# A nanobody against the strands and loops of a pirin-domain protein

Exposed backbone is an awkward thing to bind. Its amides and carbonyls already have water for partners, so a binder must replace those hydrogen bonds with good geometry while accommodating the side chains around them. The site on this target, a pirin N-terminal domain-containing protein from Actinomycetes, posed that problem across strands and loops where prolines and valines lay among acidic residues.

The binder was a nanobody (VHH), and each step mutated the working design, meaning the best variant up to that point. All structures and binding effects described here were predicted by computation, not observed in experiments.

Target sequence: MSDPDQTGVLAPDDGSLGPLLRVSDDRLAPGQGYGTHEHAAVDVVAVVLAGSLRHRWGDGAVMAAGDVAVLRAGTGLVHDECADDDGARVLQCYLRPADPTAPPGHEVHRAVAGPVDLGRPDAVLWVRRAAPGVPVEVPAGLLLQAGARTTAGRHDGGQVVPSEQVTLVLWQLETGRPAWALEQP

Starting nanobody: EVQLVESGGGLVQPGGSLRLSCAASGFPSVGNSLIGWVRRAPGKGEELVAYLYARLGITWYADSVKGRFTISADISKNTAYLQMNSLRVEDTAVYYCARVRSSGEDGGDYDYWGQGTLVTVSS

Co-folded model of the target and the binder:
Amino acid sequence: MSDPDQTGVLAPDDGSLGPLLRVSDDRLAPGQGYGTHEHAAVDVVAVVLAGSLRHRWGDGAVMAAGDVAVLRAGTGLVHDECADDDGARVLQCYLRPADPTAPPGHEVHRAVAGPVDLGRPDAVLWVRRAAPGVPVEVPAGLLLQAGARTTAGRHDGGQVVPSEQVTLVLWQLETGRPAWALEQP
Amino acid sequence: EVQLVESGGGLVQPGGSLRLSCAASGFPSVGNSLIGWVRRAPGKGEELVAYLYARLGITWYADSVKGRFTISADISKNTAYLQMNSLRVEDTAVYYCARVRSSGEDGGDYDYWGQGTLVTVSS
Repeated sequence: MSDPDQTGVLAPDDGSLGPLLRVSDDRLAPGQGYGTHEHAAVDVVAVVLAGSLRHRWGDGAVMAAGDVAVLRAGTGLVHDECADDDGARVLQCYLRPADPTAPPGHEVHRAVAGPVDLGRPDAVLWVRRAAPGVPVEVPAGLLLQAGARTTAGRHDGGQVVPSEQVTLVLWQLETGRPAWALEQP
Repeated sequence: EVQLVESGGGLVQPGGSLRLSCAASGFPSVGNSLIGWVRRAPGKGEELVAYLYARLGITWYADSVKGRFTISADISKNTAYLQMNSLRVEDTAVYYCARVRSSGEDGGDYDYWGQGTLVTVSS
């Protein structure tokens, strides 16, 4: 069983991106999955860039390109994610949990083009697919541009004109830590 | 019970200004919510023209209104505002204040919004 092709985009260790801890650009072959595994005390936001991803937990969910899934592991869950027949490409974004004592939850926002409420006070996500040469008005924040590769950098807001087909992802983040997080490394 | 109540619409000449208000009740704080202004014109789909997340100091404006419209909030009054300057005939629409869950190509997922307030820009 081969593992997904995971490319690290960001992994700051210094709290400089507030609750955002890690971003990985993952490519899954048809039928490939991460395997059954456990999370606790982490939130994972999946931005589906291509194909579709099946989440196996509870009643299950299928997330297609353009969808954003929010997993709140809370006190813990065991789950699996697998690509369907077309494979999948996913930005997997890992956040410090909004509430590590809450029961686990999962929600899917469909066909996103604009802001997403993540159900937490310290982060807002904004997502837009963009064609080459077409200007897109983006909000200020940490800009991820997911084209052939994913790049990251701060943007002050304004127009972005991509040179290739991309998904633009803006993370708008509060950089302070909550009180419970200060008691952990 | 959550309610959003828009006010401030009316008839105005091109180049004029209006300020829309959105009073929230049953709403813990407009400052901890994505608050947006959405407009619908006859024969057109909905357009999210601006949003605010006041806790993080976030504003965003659609290209069609940037530089002319300003979104803001008074947290103590649980009220959001849209200041509309340099109004044009194409700004004519019913304007809605909404809490945004997510925005999509074919419209947004808004879990609360009001009845709307009509803005007519006509010479």

Residues are numbered sequentially along each chain, without an antibody numbering scheme.

In the starting model, the binder's CDR3 made backbone hydrogen bonds along the target segment from Ala113 to Asp117. CDR2 covered the target's Pro121 and Val124 and reached across to Gln172 and Glu174, while CDR1 laid Leu34 against the target's Pro115, Asp117 and Val124.

## The CDR2 and CDR3 contact surfaces

Step 1 combined Arg55Leu in CDR2 with Ser102Met in CDR3. Arg55 had formed a salt bridge with the target's Glu174 and lain against Pro121, hydrogen bonding to its backbone. Ser102 had rested on the target's His109 and Val116. Under these mutations, predicted affinity went down sharply. The variant could not be placed reliably, so there were no new contacts to inspect. Losing the charge or crowding position 102 could each have been responsible.

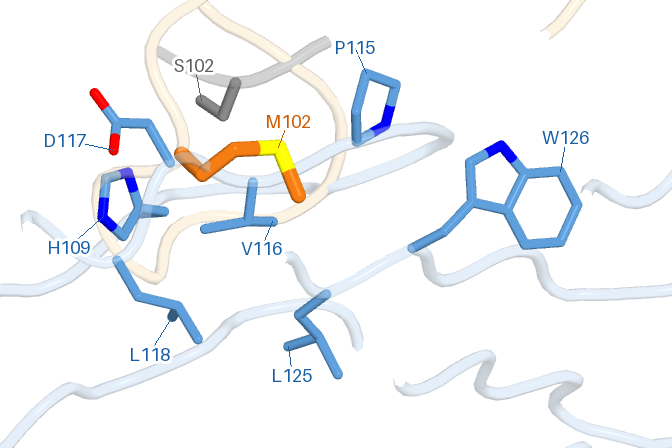
Ser102Met is overlaid on the earlier pose near the target's His109 and Val116, with the old side chain gray, the new one orange and target residues blue. Only one of the repeated predictions is pictured each time, with dashes for its possible hydrogen bonds; the text goes by what most predictions agree on, which may be fewer bonds.

Step 2 paired Tyr51Val with Arg101Thr. Tyr51, in CDR2, had covered the target's Pro115 and Trp126. Arg101, in CDR3, had made salt bridges to the target's Glu107 and Asp117, plus a backbone hydrogen bond with the latter. Modelled binding deteriorated severely, and again no trustworthy pose emerged. The short replacements probably sacrificed aromatic packing and charge pairing, though their effects could not be separated.

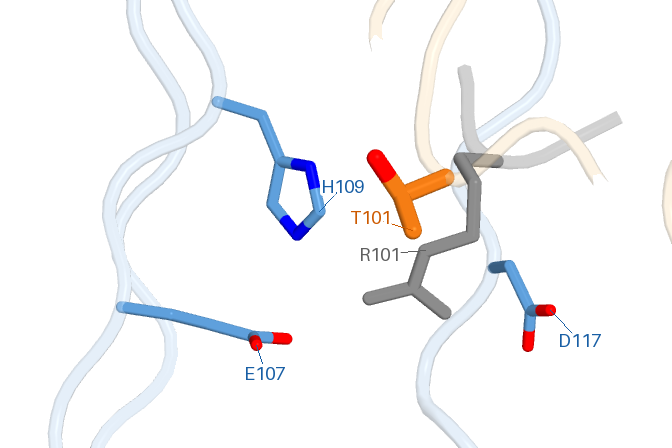
Arg101Thr is shown with the target's Glu107, His109 and Asp117.

Step 3 introduced Val100Ile and Ser102Asp, both in CDR3. Val100 had only grazed the target's Pro115 and Asp117, while Ser102 sat on its His109 and Val116. Due to this pair, the predicted interaction was reinforced, and both mutations entered the working design. Ile100 settled against the target's Pro115, and Asp102 kept the serine's packing while adding a hydrogen bond to His109. Either gain might have outweighed the accompanying loss of Arg101's salt bridge to the target's Asp117.

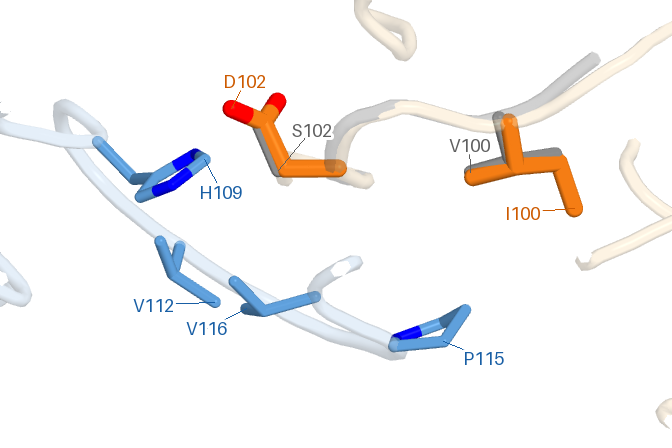
Val100Ile and Ser102Asp appear beside the target's His109, Val112, Pro115 and Val116.

## Around the target's Pro121 loop

Step 4, Tyr53Phe, removed a hydroxyl from CDR2. The tyrosine had lain across the target's Pro121 and Val124 and hydrogen bonded to the Pro121 backbone. By prediction, the mutation likely favored complex formation, and it was carried forward. Phe53 retained the packing without the hydrogen bond. The binder's Asn32 now met the target's Pro121, and Leu56 met Asp122, while the binder's Tyr51 left Trp126 and its Trp60 left Glu137 and Pro139. The hydroxyl was apparently dispensable, and removing it may have let the loops seat more comfortably.

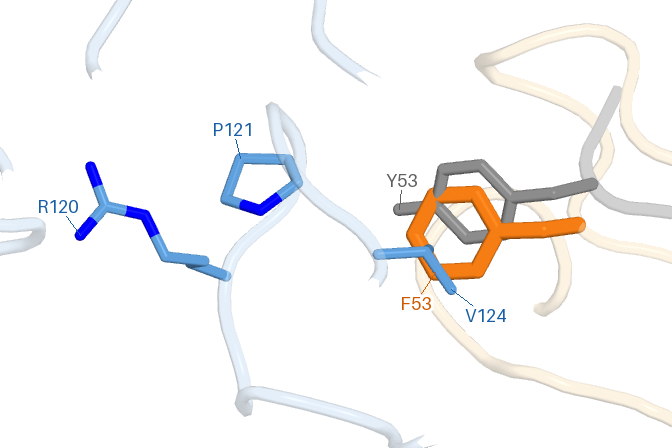
Tyr53Phe is shown against the target's Arg120, Pro121 and Val124.

Step 5 brought together Tyr51Val and Arg55Lys. By then Tyr51 rested on the target's Pro115, and Arg55 leaned on its Pro121 while pairing with Glu174. As a result of these mutations, computed affinity decreased greatly. Lys55 preserved the arginine's contacts, but Val51 found no stable partner. The binder's Leu56 also lost the target's Asp122, although framework Lys66 gained a salt bridge to Glu137. The missing tyrosine ring was the more obvious suspect, but neither mutation was tested alone.

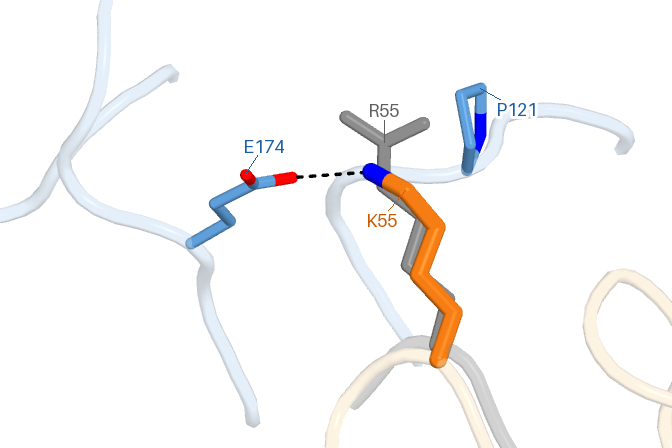
Arg55Lys is drawn with the target's Pro121 and Glu174.

Step 6 combined Phe53His with Ser103Ala. Phe53 had spanned the target's Pro121 and Val124, and Ser103, in CDR3, had touched its Pro115 and paired with the backbone of Ala113 and Pro115. Under these mutations, predicted affinity held steady, and the working design stayed as it was. Ala103 kept the backbone bonds, which need no hydroxyl, and added contact with the target's Gly114. His53 retained only Val124, while the binder's Leu56 gained the target's Val124 and Leu173. Another flat ring thus seemed acceptable at position 53, unless the alanine masked a cost.

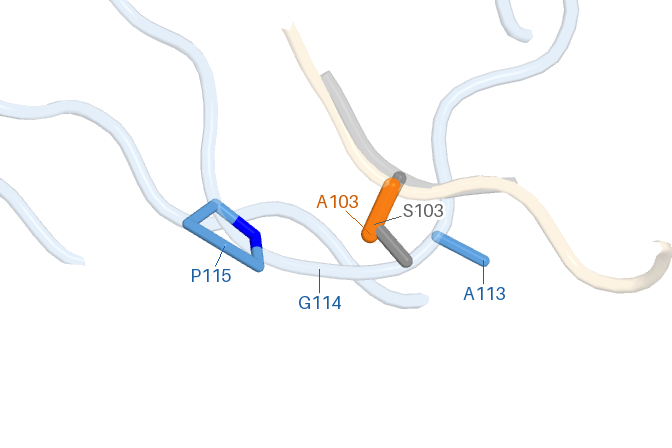
Ser103Ala lies alongside the target's Ala113, Gly114 and Pro115.

## CDR3 beside the target's Glu107 and His109

Step 7, Asp102Ser, restored the original residue where aspartate had hydrogen bonded to the target's His109 and pressed against His109 and Val116. Modelled binding remained comparable, and Asp102 was retained. Serine now made the same contacts, hydrogen bond included, so a small polar group appeared sufficient without the charge. That pointed toward Ile100 as the useful half of step 3, although the background had since changed.

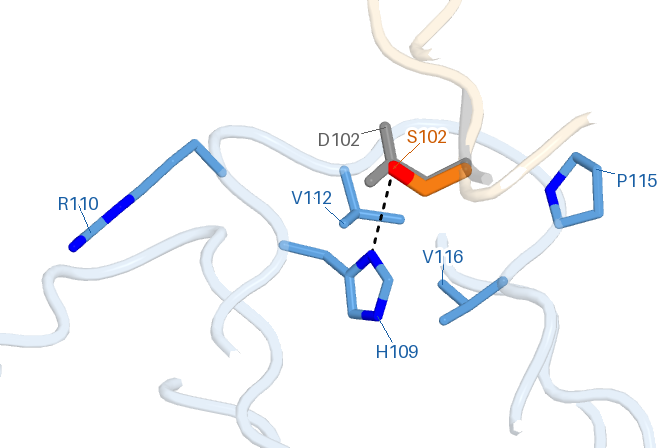
Asp102Ser is shown among the target's His109, Val112, Pro115 and Val116.

Step 8 was Arg101His. The arginine had paired its side chain with the target's Glu107 and its backbone with that of Asp117. Due to this mutation, the computed interaction was undermined. His101 kept the backbone bond but lost the salt bridge, and a new hydrogen bond from the binder's Ser103 to the target's Ala113 backbone did not compensate. Histidine, shorter and mostly neutral, was probably a poor partner for the glutamate.

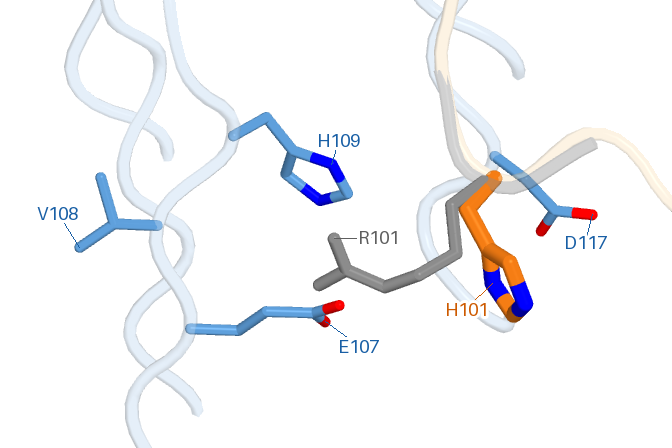
Arg101His appears with the target's Glu107, Val108, His109 and Asp117.

## CDR2 over the target's Val124 and Glu174

Step 9, Phe53Leu, replaced the ring lying on the target's Pro121 and Val124 with a branched aliphatic group. In the model, this likely disfavored complex formation, and by a wide margin. Leu53 held only Val124, and the binder's Leu56 lost the target's Ala123, despite new contacts from binder residues Leu48 and Tyr51. Histidine had also given up Pro121 without such a penalty, so the flat shape of the ring seemed a better explanation than that contact alone.

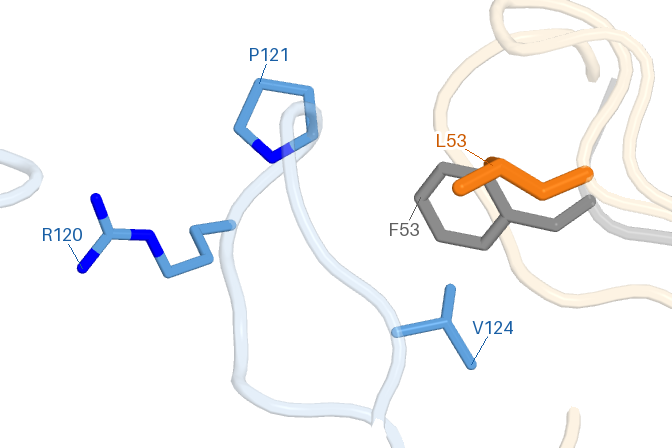
Phe53Leu is drawn beside the target's Arg120, Pro121 and Val124.

Step 10 was Leu56Thr, at a CDR2 residue nestled against the target's Asp122, Ala123 and Glu174. As a result, predicted affinity decreased steeply. Thr56 touched the target's Pro121 and Glu174 and hydrogen bonded to the Pro121 backbone. The binder's Leu48 and Tyr51 gained contacts, but its Asn32, Leu34 and Phe53 lost their packing on the target's Pro121, Pro115 and Val124, respectively. The new hydrogen bonds apparently could not replace the leucine's nonpolar bulk and the fit it supported.

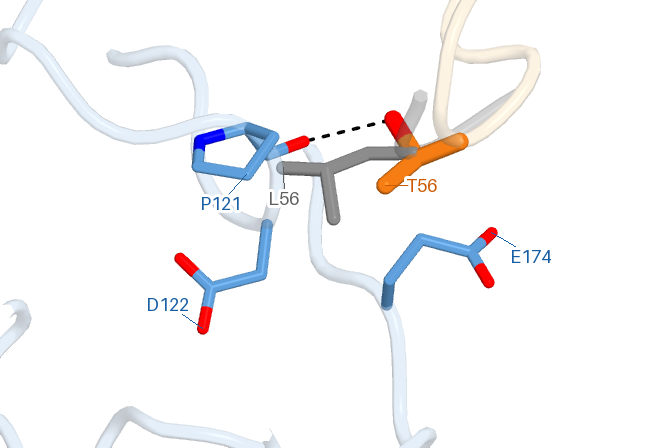
Leu56Thr is shown near the target's Pro121, Asp122 and Glu174, with the old binder overlaid on the new pose.

Step 11, Phe53Met, put a flexible chain where the ring had bridged the target's Pro121 and Val124. Under this mutation, computed affinity went down sharply. Met53 kept only Pro121, which the binder's Asn32 no longer reached, and extra packing by its Tyr51, Leu56 and Trp60 did not make up the difference. As with leucine, hydrophobicity without a rigid, flat face seemed insufficient.

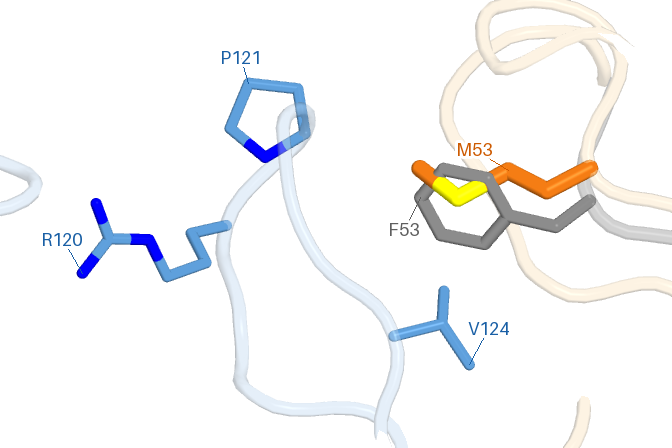
Phe53Met appears against the target's Arg120, Pro121 and Val124.

Step 12 paired Arg55Ala with Gly104Tyr. Arg55 had engaged the target's Pro121 and Glu174, whereas Gly104, in CDR3, had merely skimmed its Ala111, Val112 and Ala113. Predicted binding deteriorated greatly. Neither new residue made more than glancing contact, and the binder's Asp102 came away from the target's Val116. The lost salt bridge was a plausible cause, but replacing a flexible glycine might also have strained CDR3.

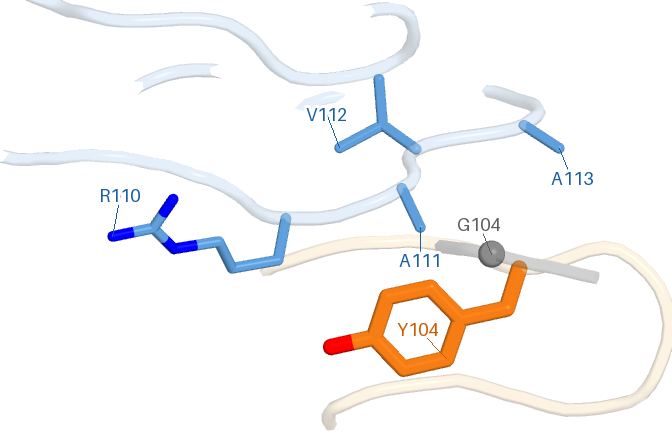
Gly104Tyr is shown by the target loop from Arg110 to Ala113.

Step 13 made Arg55Ile alone, exchanging the partner of the target's Pro121 and Glu174 for a branched hydrocarbon. The prediction was that this likely disfavored complex formation strongly. Ile55 scarcely reached Pro121 and had no charge to offer Glu174. The binder's Asn32 also lost Pro121, while its Leu48, Tyr51 and Trp60 picked up contacts elsewhere. With the mutation isolated, the need for a long, positive side chain here became more persuasive.

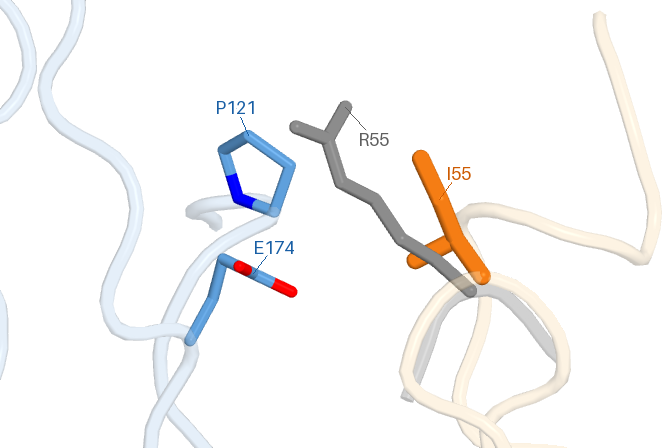
Arg55Ile is drawn next to the target's Pro121 and Glu174.

## CDR3 along the target's Pro115 strand

Step 14 combined Arg101Trp and Asp102Phe. Arg101 had held the target's Glu107 and the Asp117 backbone, and Asp102 had engaged its His109 and Val116. Due to these mutations, the modelled interaction was severely undermined, and the binder had no dependable placement. Adjacent bulky aromatics may have crowded the strand while removing polar partners, but neither could be blamed individually.

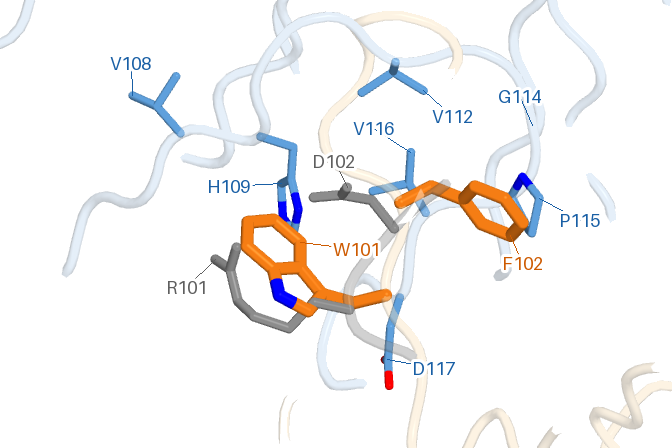
Arg101Trp and Asp102Phe are overlaid on the earlier pose near the target's His109, Val116 and Asp117.

Step 15 was Ile100Gln. In the current working design, the isoleucine only brushed the target's Asp117. As a result of the mutation, predicted affinity decreased drastically, and no convincing pose was found. So slight a contact did not explain the loss. A nonpolar residue here may instead have supported the shape of CDR3.

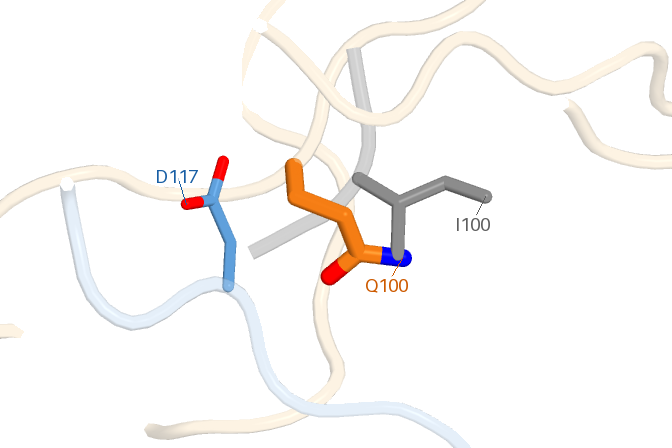
Ile100Gln is overlaid on the earlier pose beside the target's Asp117.

Step 16 was Ser103Val, where serine had rested on the target's Pro115 and made backbone hydrogen bonds with Ala113 and Pro115. Under this mutation, predicted affinity went up, and Val103 joined the working design. It kept those contacts and extended the backbone pairing to the target's Gly114. The binder's Glu105 gained packing and a backbone hydrogen bond with the target's Ala111, though Leu34 let go of Val124. Valine's beta branching favors an extended backbone, which probably helped CDR3 align with the target strand.

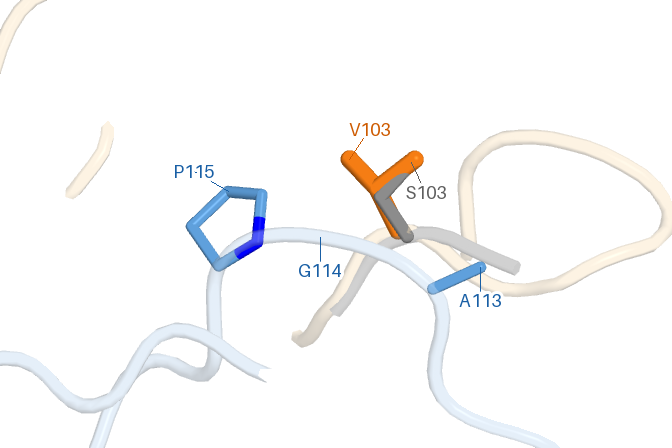
Ser103Val is shown along the target's Ala113, Gly114 and Pro115.

## The interface as a whole

The best design came from step 16 and carried Tyr53Phe, Val100Ile, Ser102Asp and Ser103Val. Its predicted binding was far better than that of the starting nanobody.

Final nanobody: EVQLVESGGGLVQPGGSLRLSCAASGFPSVGNSLIGWVRRAPGKGEELVAYLFARLGITWYADSVKGRFTISADISKNTAYLQMNSLRVEDTAVYYCARIRDVGEDGGDYDYWGQGTLVTVSS

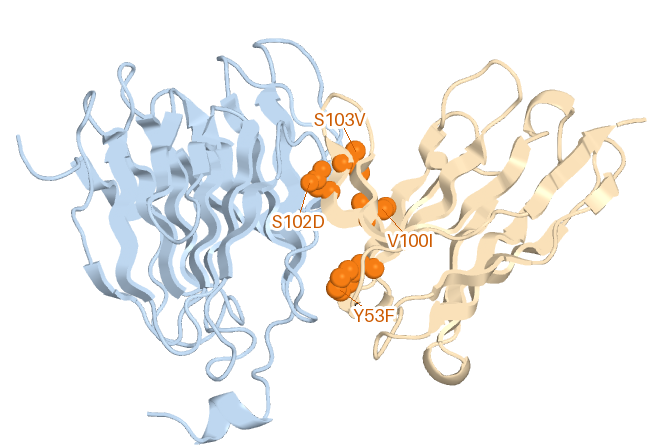
The final complex is shown with the target pale blue, the binder pale orange and the side chains that differ from the start as orange spheres.

In CDR3, the predictions favored a backbone paired with the target between Ala111 and Asp117. That went with a branched, nonpolar residue at binder position 100, arginine at 101 to reach the target's Glu107, a small hydrogen-bonding residue at 102 for its His109, and valine at 103.

In CDR2, they favored a flat ring at 53 over the target's Pro121 and Val124, with phenylalanine ahead of tyrosine, along with arginine at 55 for the target's Glu174 and leucine at 56 against Asp122 through Val124. The binder's Tyr51 also seemed worth keeping, though it was only changed in pairs. The changes to avoid were removing either arginine's charge, putting an aliphatic chain at 53, making 56 or 100 polar, and probably adding bulk at 102.